# Interface edits in a minibinder against a Mammaliicoccus sciuri MGMT family protein

Target sequence: MNSSPFNETVWQALTKIPYGETTTYSDLANKINKPNAVRAVASAIGKNPLNIVIPCHRVIGKDGQLRGYRGGLEMKQSLLELESRHTHLS

Starting minibinder, 69 residues: SDEEKIKEAERQAREYFSSKLAGSDDPNATFTIEREPDPKRFILFAVKLIVNGKIEWYSFAAPLNEENQ

Here is the predicted structure of the unmutated complex.
């Protein structure tokens, strides 16, 4: 079984984070009505099979810390900065 | 090689978005994929998808779309 209903629920919620915006692991857990499953949410995010469309880099810690990303935190920051550039053209 | 990783990442993205267009009811739906410059030299892409007049942006990095390199 390569996908669980829980993982799919998390991935669907991730797709709703607007480009150039971020949310928190806790807020995401709340949105899927699983507020006590923050660690399980983070694990599902790391198992994302379609990084191209499922924006795992847009989920950060409540304190603003990036926490984790499959490609490392520098890459996560670079992706967020790229999205900021497209959102806030100067 | 990095060049092969770049081409494979683009190929996978084109396959995904082409399939997404095929599932759409909008005959004018389209997308573009562009590699974006990065100060740290990561291989980053931006995708602009246009469906029903709505623009959706996606950003992703190669080769780290794959788990545990």
């Amino acid at each position: 079984m390569n996908s669980s209903p829980f993982n799919e629920t998390v991935w669907q919620a991730l797709t709703k984070i607007p480009y150039g915006e971020t949310t928190t692991y806790s807020d995401l857990a709340n949105k899927i009505n699983k507020p006590n499953a923050v660690r399980a949410v983070a694990s599902a995010i790391g198992k994302n099979p379609l990084n191209i469309v499922i924006p795992c880099h847009r989920v950060i810690g409540k304190d603003g810390q990036l926490r984790g990303y499959r490609g490392g935190l520098e890459m996560k920051q670079s992706l967020l900065e790229l999205e900021s550039r497209h959102t806030h053209l100067s | 090689s990095d060049e092969e990783k770049i081409k494979e990442a683009e190929r996978q993205a084109r396959e995904y978005f082409s399939s997404k267009l095929a599932g759409s009811d909008d005959p004018n739906a389209t997308f573009t994929i562009e590699r974006e410059p990065d100060p740290k030299r990561f291989i980053l892409f931006a995708v602009k998808l246009i469906v029903n007049g709505k623009i959706e942006w996606y950003s992703f990095a190669a080769p780290l779309n794959e788990e545990n390199q």

The site on this MGMT family protein comprised a helical stretch around target M75, S78, L79, L82 and H86, together with target loop residues Y19, I52 and V53. All structures and binding effects described here were computed rather than measured.

At the start, binder Y16, F17 and F60 covered the hydrophobic patch at target I52 and V53, while binder F42, L44 and A61 lay along the helical stretch. Binder W57 rested against target Y19 and H86. Binder E36, D38 and S59 hydrogen-bonded to target H86, S78 and Y19, respectively.

Each trial began from the best design so far, called the reference, and only improvements were carried forward.

## Trial 1: F60M

The F60M form of the binder was predicted to grip the target less tightly. On binder strand 3, F60 had lain against target N51 and I52. Flexible methionine may have filled that space less well than the ring, but the variant could not be placed reliably, leaving its contacts unknown.

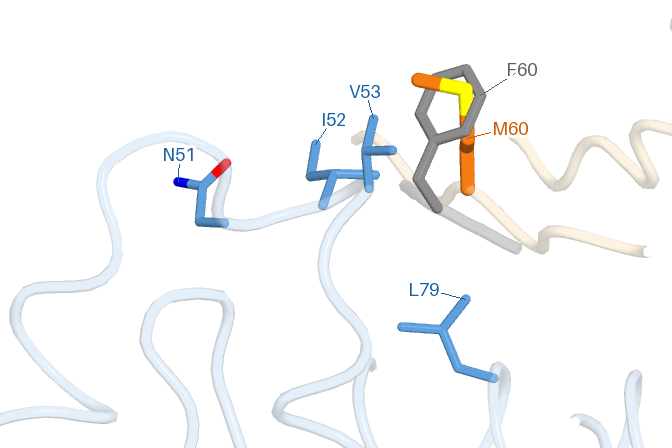
F60M with target N51, I52, V53 and L79, showing the old side chain in gray, the new in orange and target residues in blue. In every panel, a dashed line is a polar contact in that particular model; a bond that most other predictions lack is treated as absent in the text.

## Trial 2: A46L

According to the model, A46L likely enhanced binding. Alanine on binder strand 2 had scarcely reached target H86, whereas leucine packed against it, and binder S59 gained packing with target Y19. The longer hydrophobic side chain probably filled a gap. A46L entered the reference.

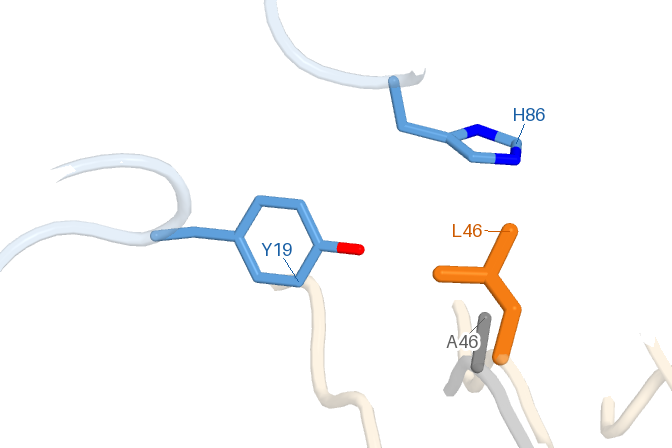
A46L beside target Y19 and H86.

## Trial 3: F60Y

Relative to the reference, F60Y weakened the predicted association. The ring still met target I52, but binder L44 lost contact with target L79. Tyrosine adds only a hydroxyl, which may have been awkward to accommodate in these largely nonpolar surroundings.

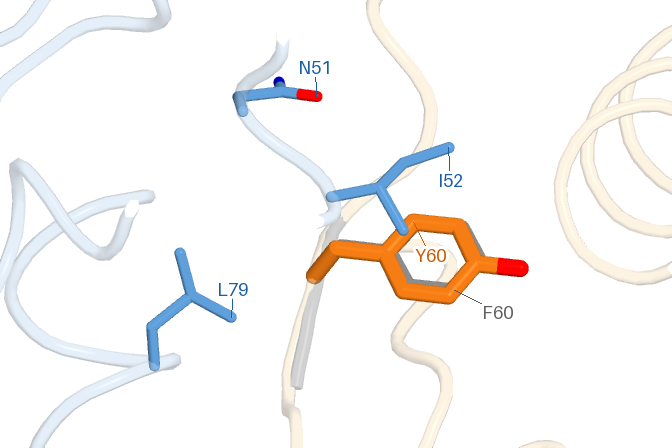
F60Y with target N51, I52 and L79.

## Trial 4: K20F, A62L and P63R

With K20F, A62L and P63R, the modelled grip loosened. Binder position 20, in helix 1, made no lasting contact before or after, and position 62, on strand 3, still only grazed target M75. The new loop arginine leaned on target M75 and hydrogen-bonded to the backbone of target G71. Binder D38, however, lost its hydrogen bond to target S78, perhaps outweighing that gain. No single edit could be blamed.

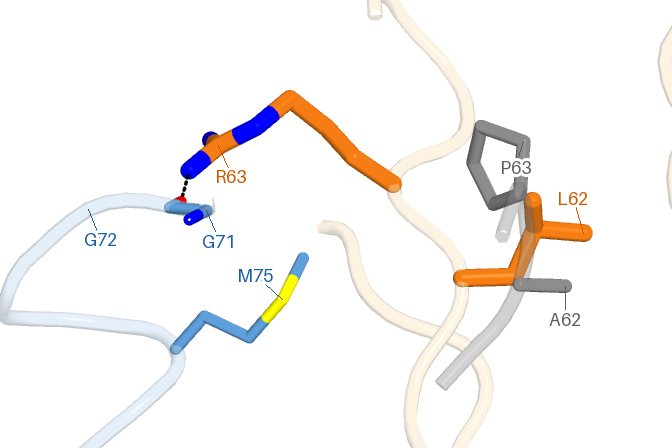
P63R and A62L near target G71, G72 and M75, with the old binder laid onto the new pose.

## Trial 5: Y16Q, K20F and F60V

The form carrying Y16Q, K20F and F60V was predicted to grip more tightly. In binder helix 1, Y16 had covered target L50 and V53; now Q16 met target I52, while F20 took up target V53. The smaller V60 stayed against target I52.

Binder E36 gained a salt bridge to target R85, and binder K40 reached target Q77. Less favorably, binder D38 approached the like-charged target E81, and binder L44 and S59 lost packing with target L79 and Y19, respectively. Redistributing bulk around the hydrophobic patch may have seated the binder better. All three edits were kept, their separate contributions unresolved.

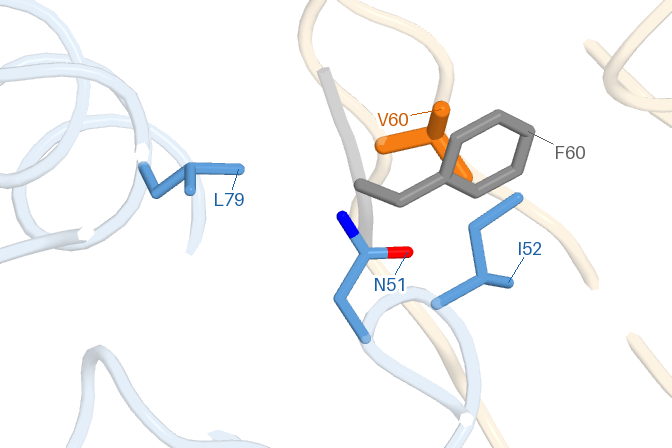
F60V with target N51, I52 and L79.

## Trial 6: A13G, A61G and P63R

The model indicated that A13G, A61G and P63R together likely diminished binding sharply. No dependable pose emerged. In the reference, A61 on binder strand 3 had nestled against target M75 and L79, P63 had grazed target M75, and A13 in helix 1 had made no steady contact. Glycine removes the methyl group and frees the backbone, so both packing and folding may have suffered.

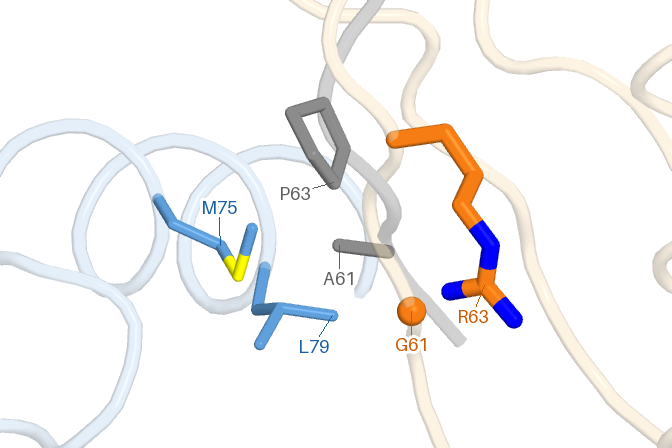
P63R and A61G near target M75 and L79, with the variant laid onto the earlier design's pose.

## Trial 7: P39R

Compared with the reference, P39R weakened the computed association. Neither residue at this binder loop position held a steady target contact. Nearby, binder E36 lost its salt bridge to target R85 and binder K40 left target Q77, although binder D38 also moved clear of target E81. Proline's rigidity may have held the loop in a useful shape.

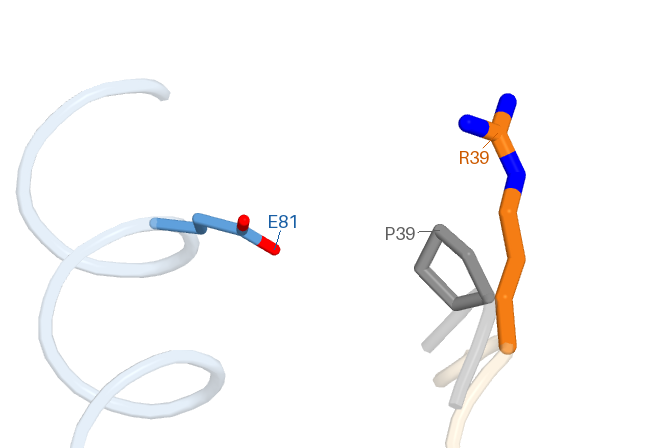
P39R with target E81.

## Trial 8: F20I, D38V and V60L

The predicted grip of the F20I, D38V and V60L variant loosened greatly. I20 only brushed target V53, V38 could not hydrogen-bond to target S78, and L60 remained on target I52. Binder E36 and the P37 backbone both let go of target R85, as binder K40 did of target Q77.

A new salt bridge from binder R41 to target E74 apparently could not compensate, nor could added packing of binder F42 on target S78 and binder L44 on target L79.

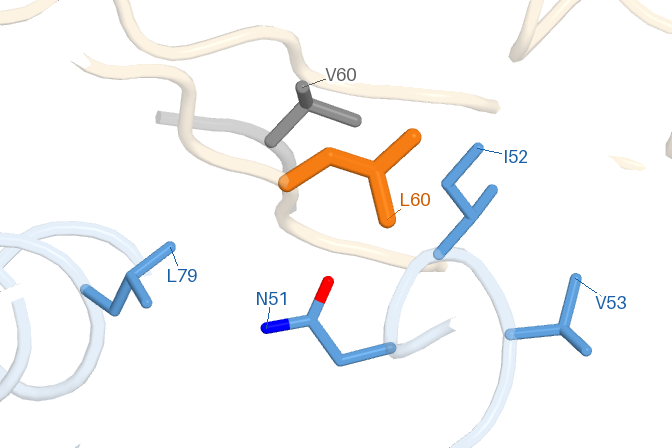
V60L with target N51, I52, V53 and L79.

## Trial 9: P63R

The P63R form was predicted to grip about as tightly as the reference. Arginine exchanged proline's glancing contact with target M75 for a hydrogen bond to the target G71 backbone. The cost of ordering and desolvating a long side chain may have cancelled the gain. The edit was not kept.

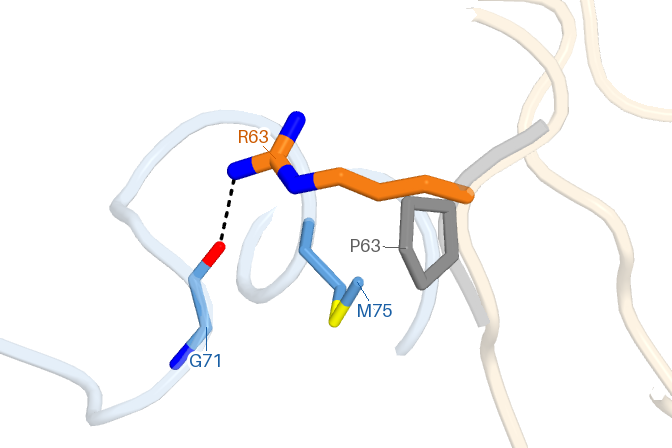
P63R beside target G71 and M75.

## Trial 10: D38E, L46R and Y58F

By the model's account, D38E, L46R and Y58F likely diminished binding a great deal. E38 preserved the hydrogen bond to target S78, and F58 on binder strand 3 preserved packing with target V53. R46 hydrogen-bonded to target Y19 and H86 and lay against target L82 and H86, but gave up leucine's packing with target Y19 and L89.

The binder loop again lost target R85 and Q77. The longer glutamate may have displaced it, or partly burying arginine's charge may have been costly.

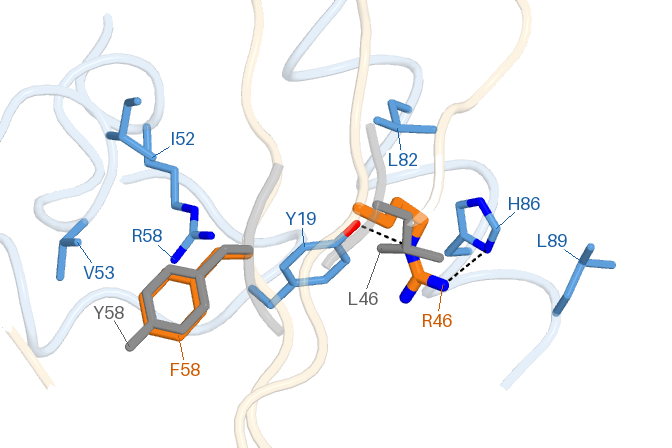
L46R and Y58F among target residues including Y19, V53, L82, H86 and L89.

## Trial 11: L44I, W57F and S59Y

Relative to the reference, L44I, W57F and S59Y greatly weakened the predicted association, leaving no trustworthy pose. These binder strand residues had all engaged the target: L44 at S78 and L82, W57 at Y19 and L89, and S59 through hydrogen bonds to Y19 and E83. Tyrosine may have crowded serine's polar niche, though altered branching at 44 or the smaller ring at 57 could also have mattered.

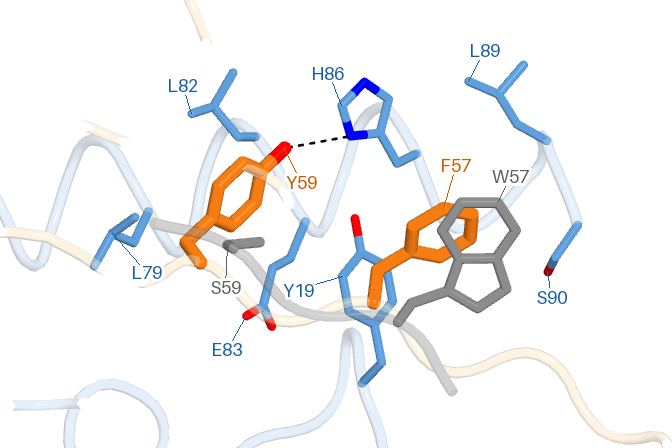
S59Y and W57F among target residues including Y19, E83, H86 and L89.

## Trial 12: D38F

The modelled grip of the D38F variant loosened markedly. Phenylalanine merely skimmed target S78 and R85, and aspartate's hydrogen bond was gone. Binder P37, K40 and L44 lost their respective contacts with target R85, Q77 and S78. A small polar anchor appeared to be worth more than relief from the like charge of target E81.

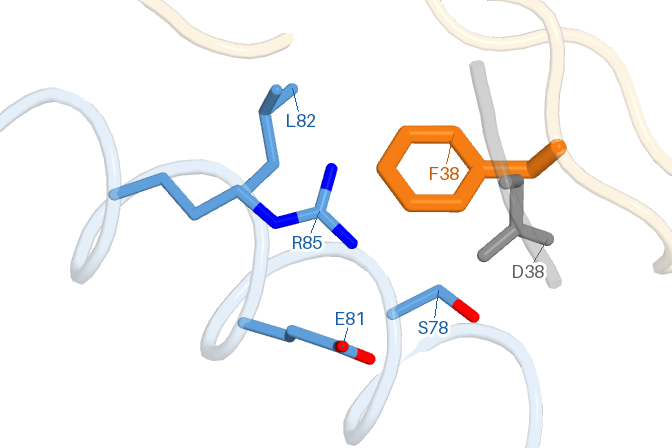
D38F with target S78, E81, L82 and R85.

## Trial 13: F42L

The F42L form was predicted to hold the target less tightly. Both side chains at this binder loop position rested on target E74 and M75, so the contacts alone did not explain the decline. The broader aromatic face may have covered those residues more fully.

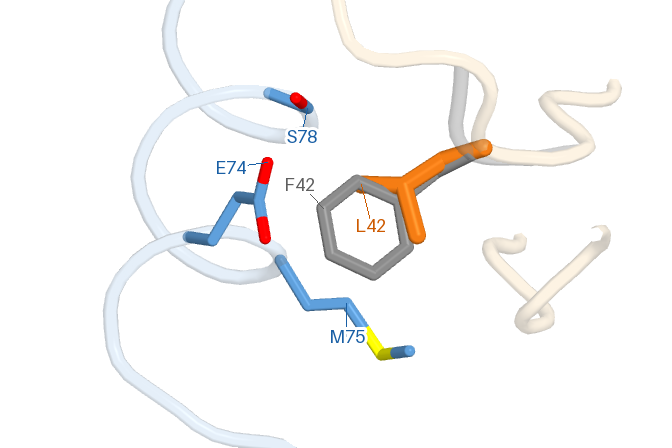
F42L with target E74, M75 and S78.

## Trial 14: L44G

From what the model showed, L44G likely diminished binding severely. Leucine on binder strand 2 had pressed against target S78 and L82; with glycine, the binder's placement was uncertain. Removing the side chain probably opened a central cavity and may have destabilized the strand.

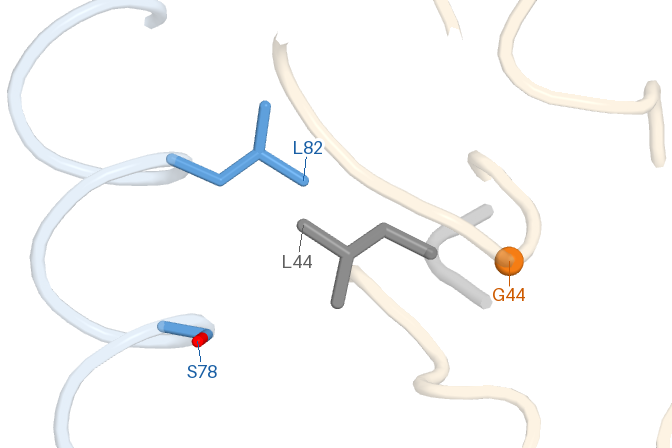
L44G with target S78 and L82.

## Trial 15: E15R, N52K and Y58H

Against the reference, E15R, N52K and Y58H strengthened the predicted association. Binder H58 lay on target V53, as tyrosine had. Binder positions 15, in helix 1, and 52, in a loop, had no steady target contact before or after. The contacts thus left the gain unexplained, though a more positive surface might have contributed. All three edits entered the reference.

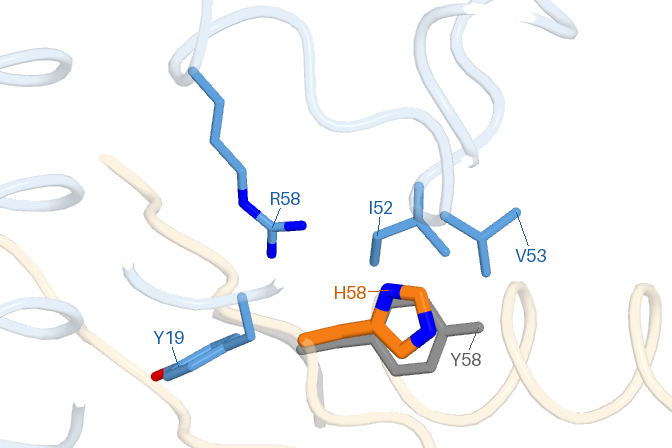
Y58H with target Y19, I52, V53 and R58.

## Trial 16: P63R

On the updated reference, P63R neither tightened nor loosened the computed grip appreciably. Arginine again replaced a faint contact with target M75 by a hydrogen bond to the target G71 backbone, apparently with little net benefit. Proline stayed.

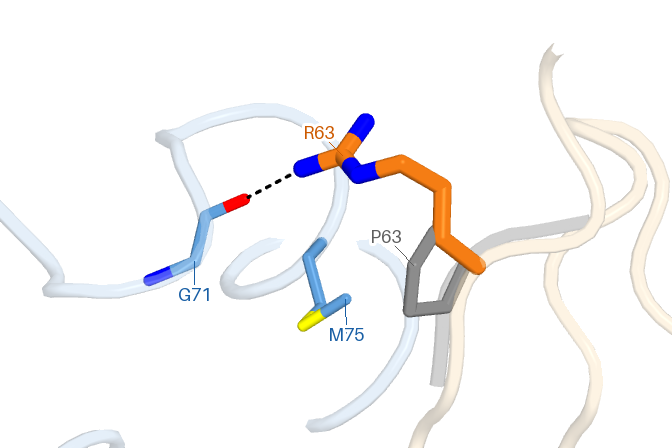
P63R with target G71 and M75.

## The final design and what the target wanted

The best design came from trial 15 and carried E15R, Y16Q, K20F, A46L, N52K, Y58H and F60V. It was predicted to bind far better than the start, with a confidently modelled interface.

Final sequence: SDEEKIKEAERQARRQFSSFLAGSDDPNATFTIEREPDPKRFILFLVKLIVKGKIEWHSVAAPLNEENQ

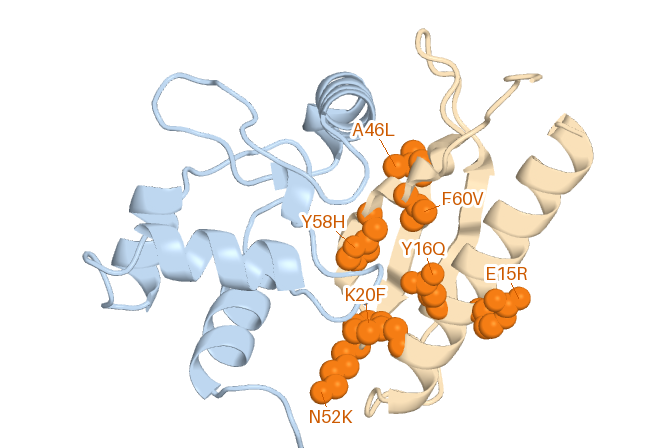
The whole final complex, with the target pale blue, the binder pale orange and side chains changed from the start as orange spheres.

Along the helical stretch, the predictions favored nonpolar binder side chains: aromatic F42 on target E74 and M75, small A61 on target M75 and L79, L44 on target S78 and L82, and L46 on target Y19, H86 and L89, alongside W57. At target I52 and V53, they favored binder Q16, F17, F20, H58 and V60 as a combination.

The favored polar contacts came from short binder side chains, D38 to target S78 and S59 to target Y19 and E83, while binder E36 and the P37 backbone held target R85. Support for W57, S59 and A61 rested on their contacts and on grouped edits.

The predictions argued against glycine at binder position 44, leucine at 42, a bulky ring at 38, arginine in place of P39, and methionine or tyrosine at 60. Overall, they favored filling nonpolar gaps while preserving the binder loop from 36 to 42; an extra hydrogen bond from position 63 brought no clear gain.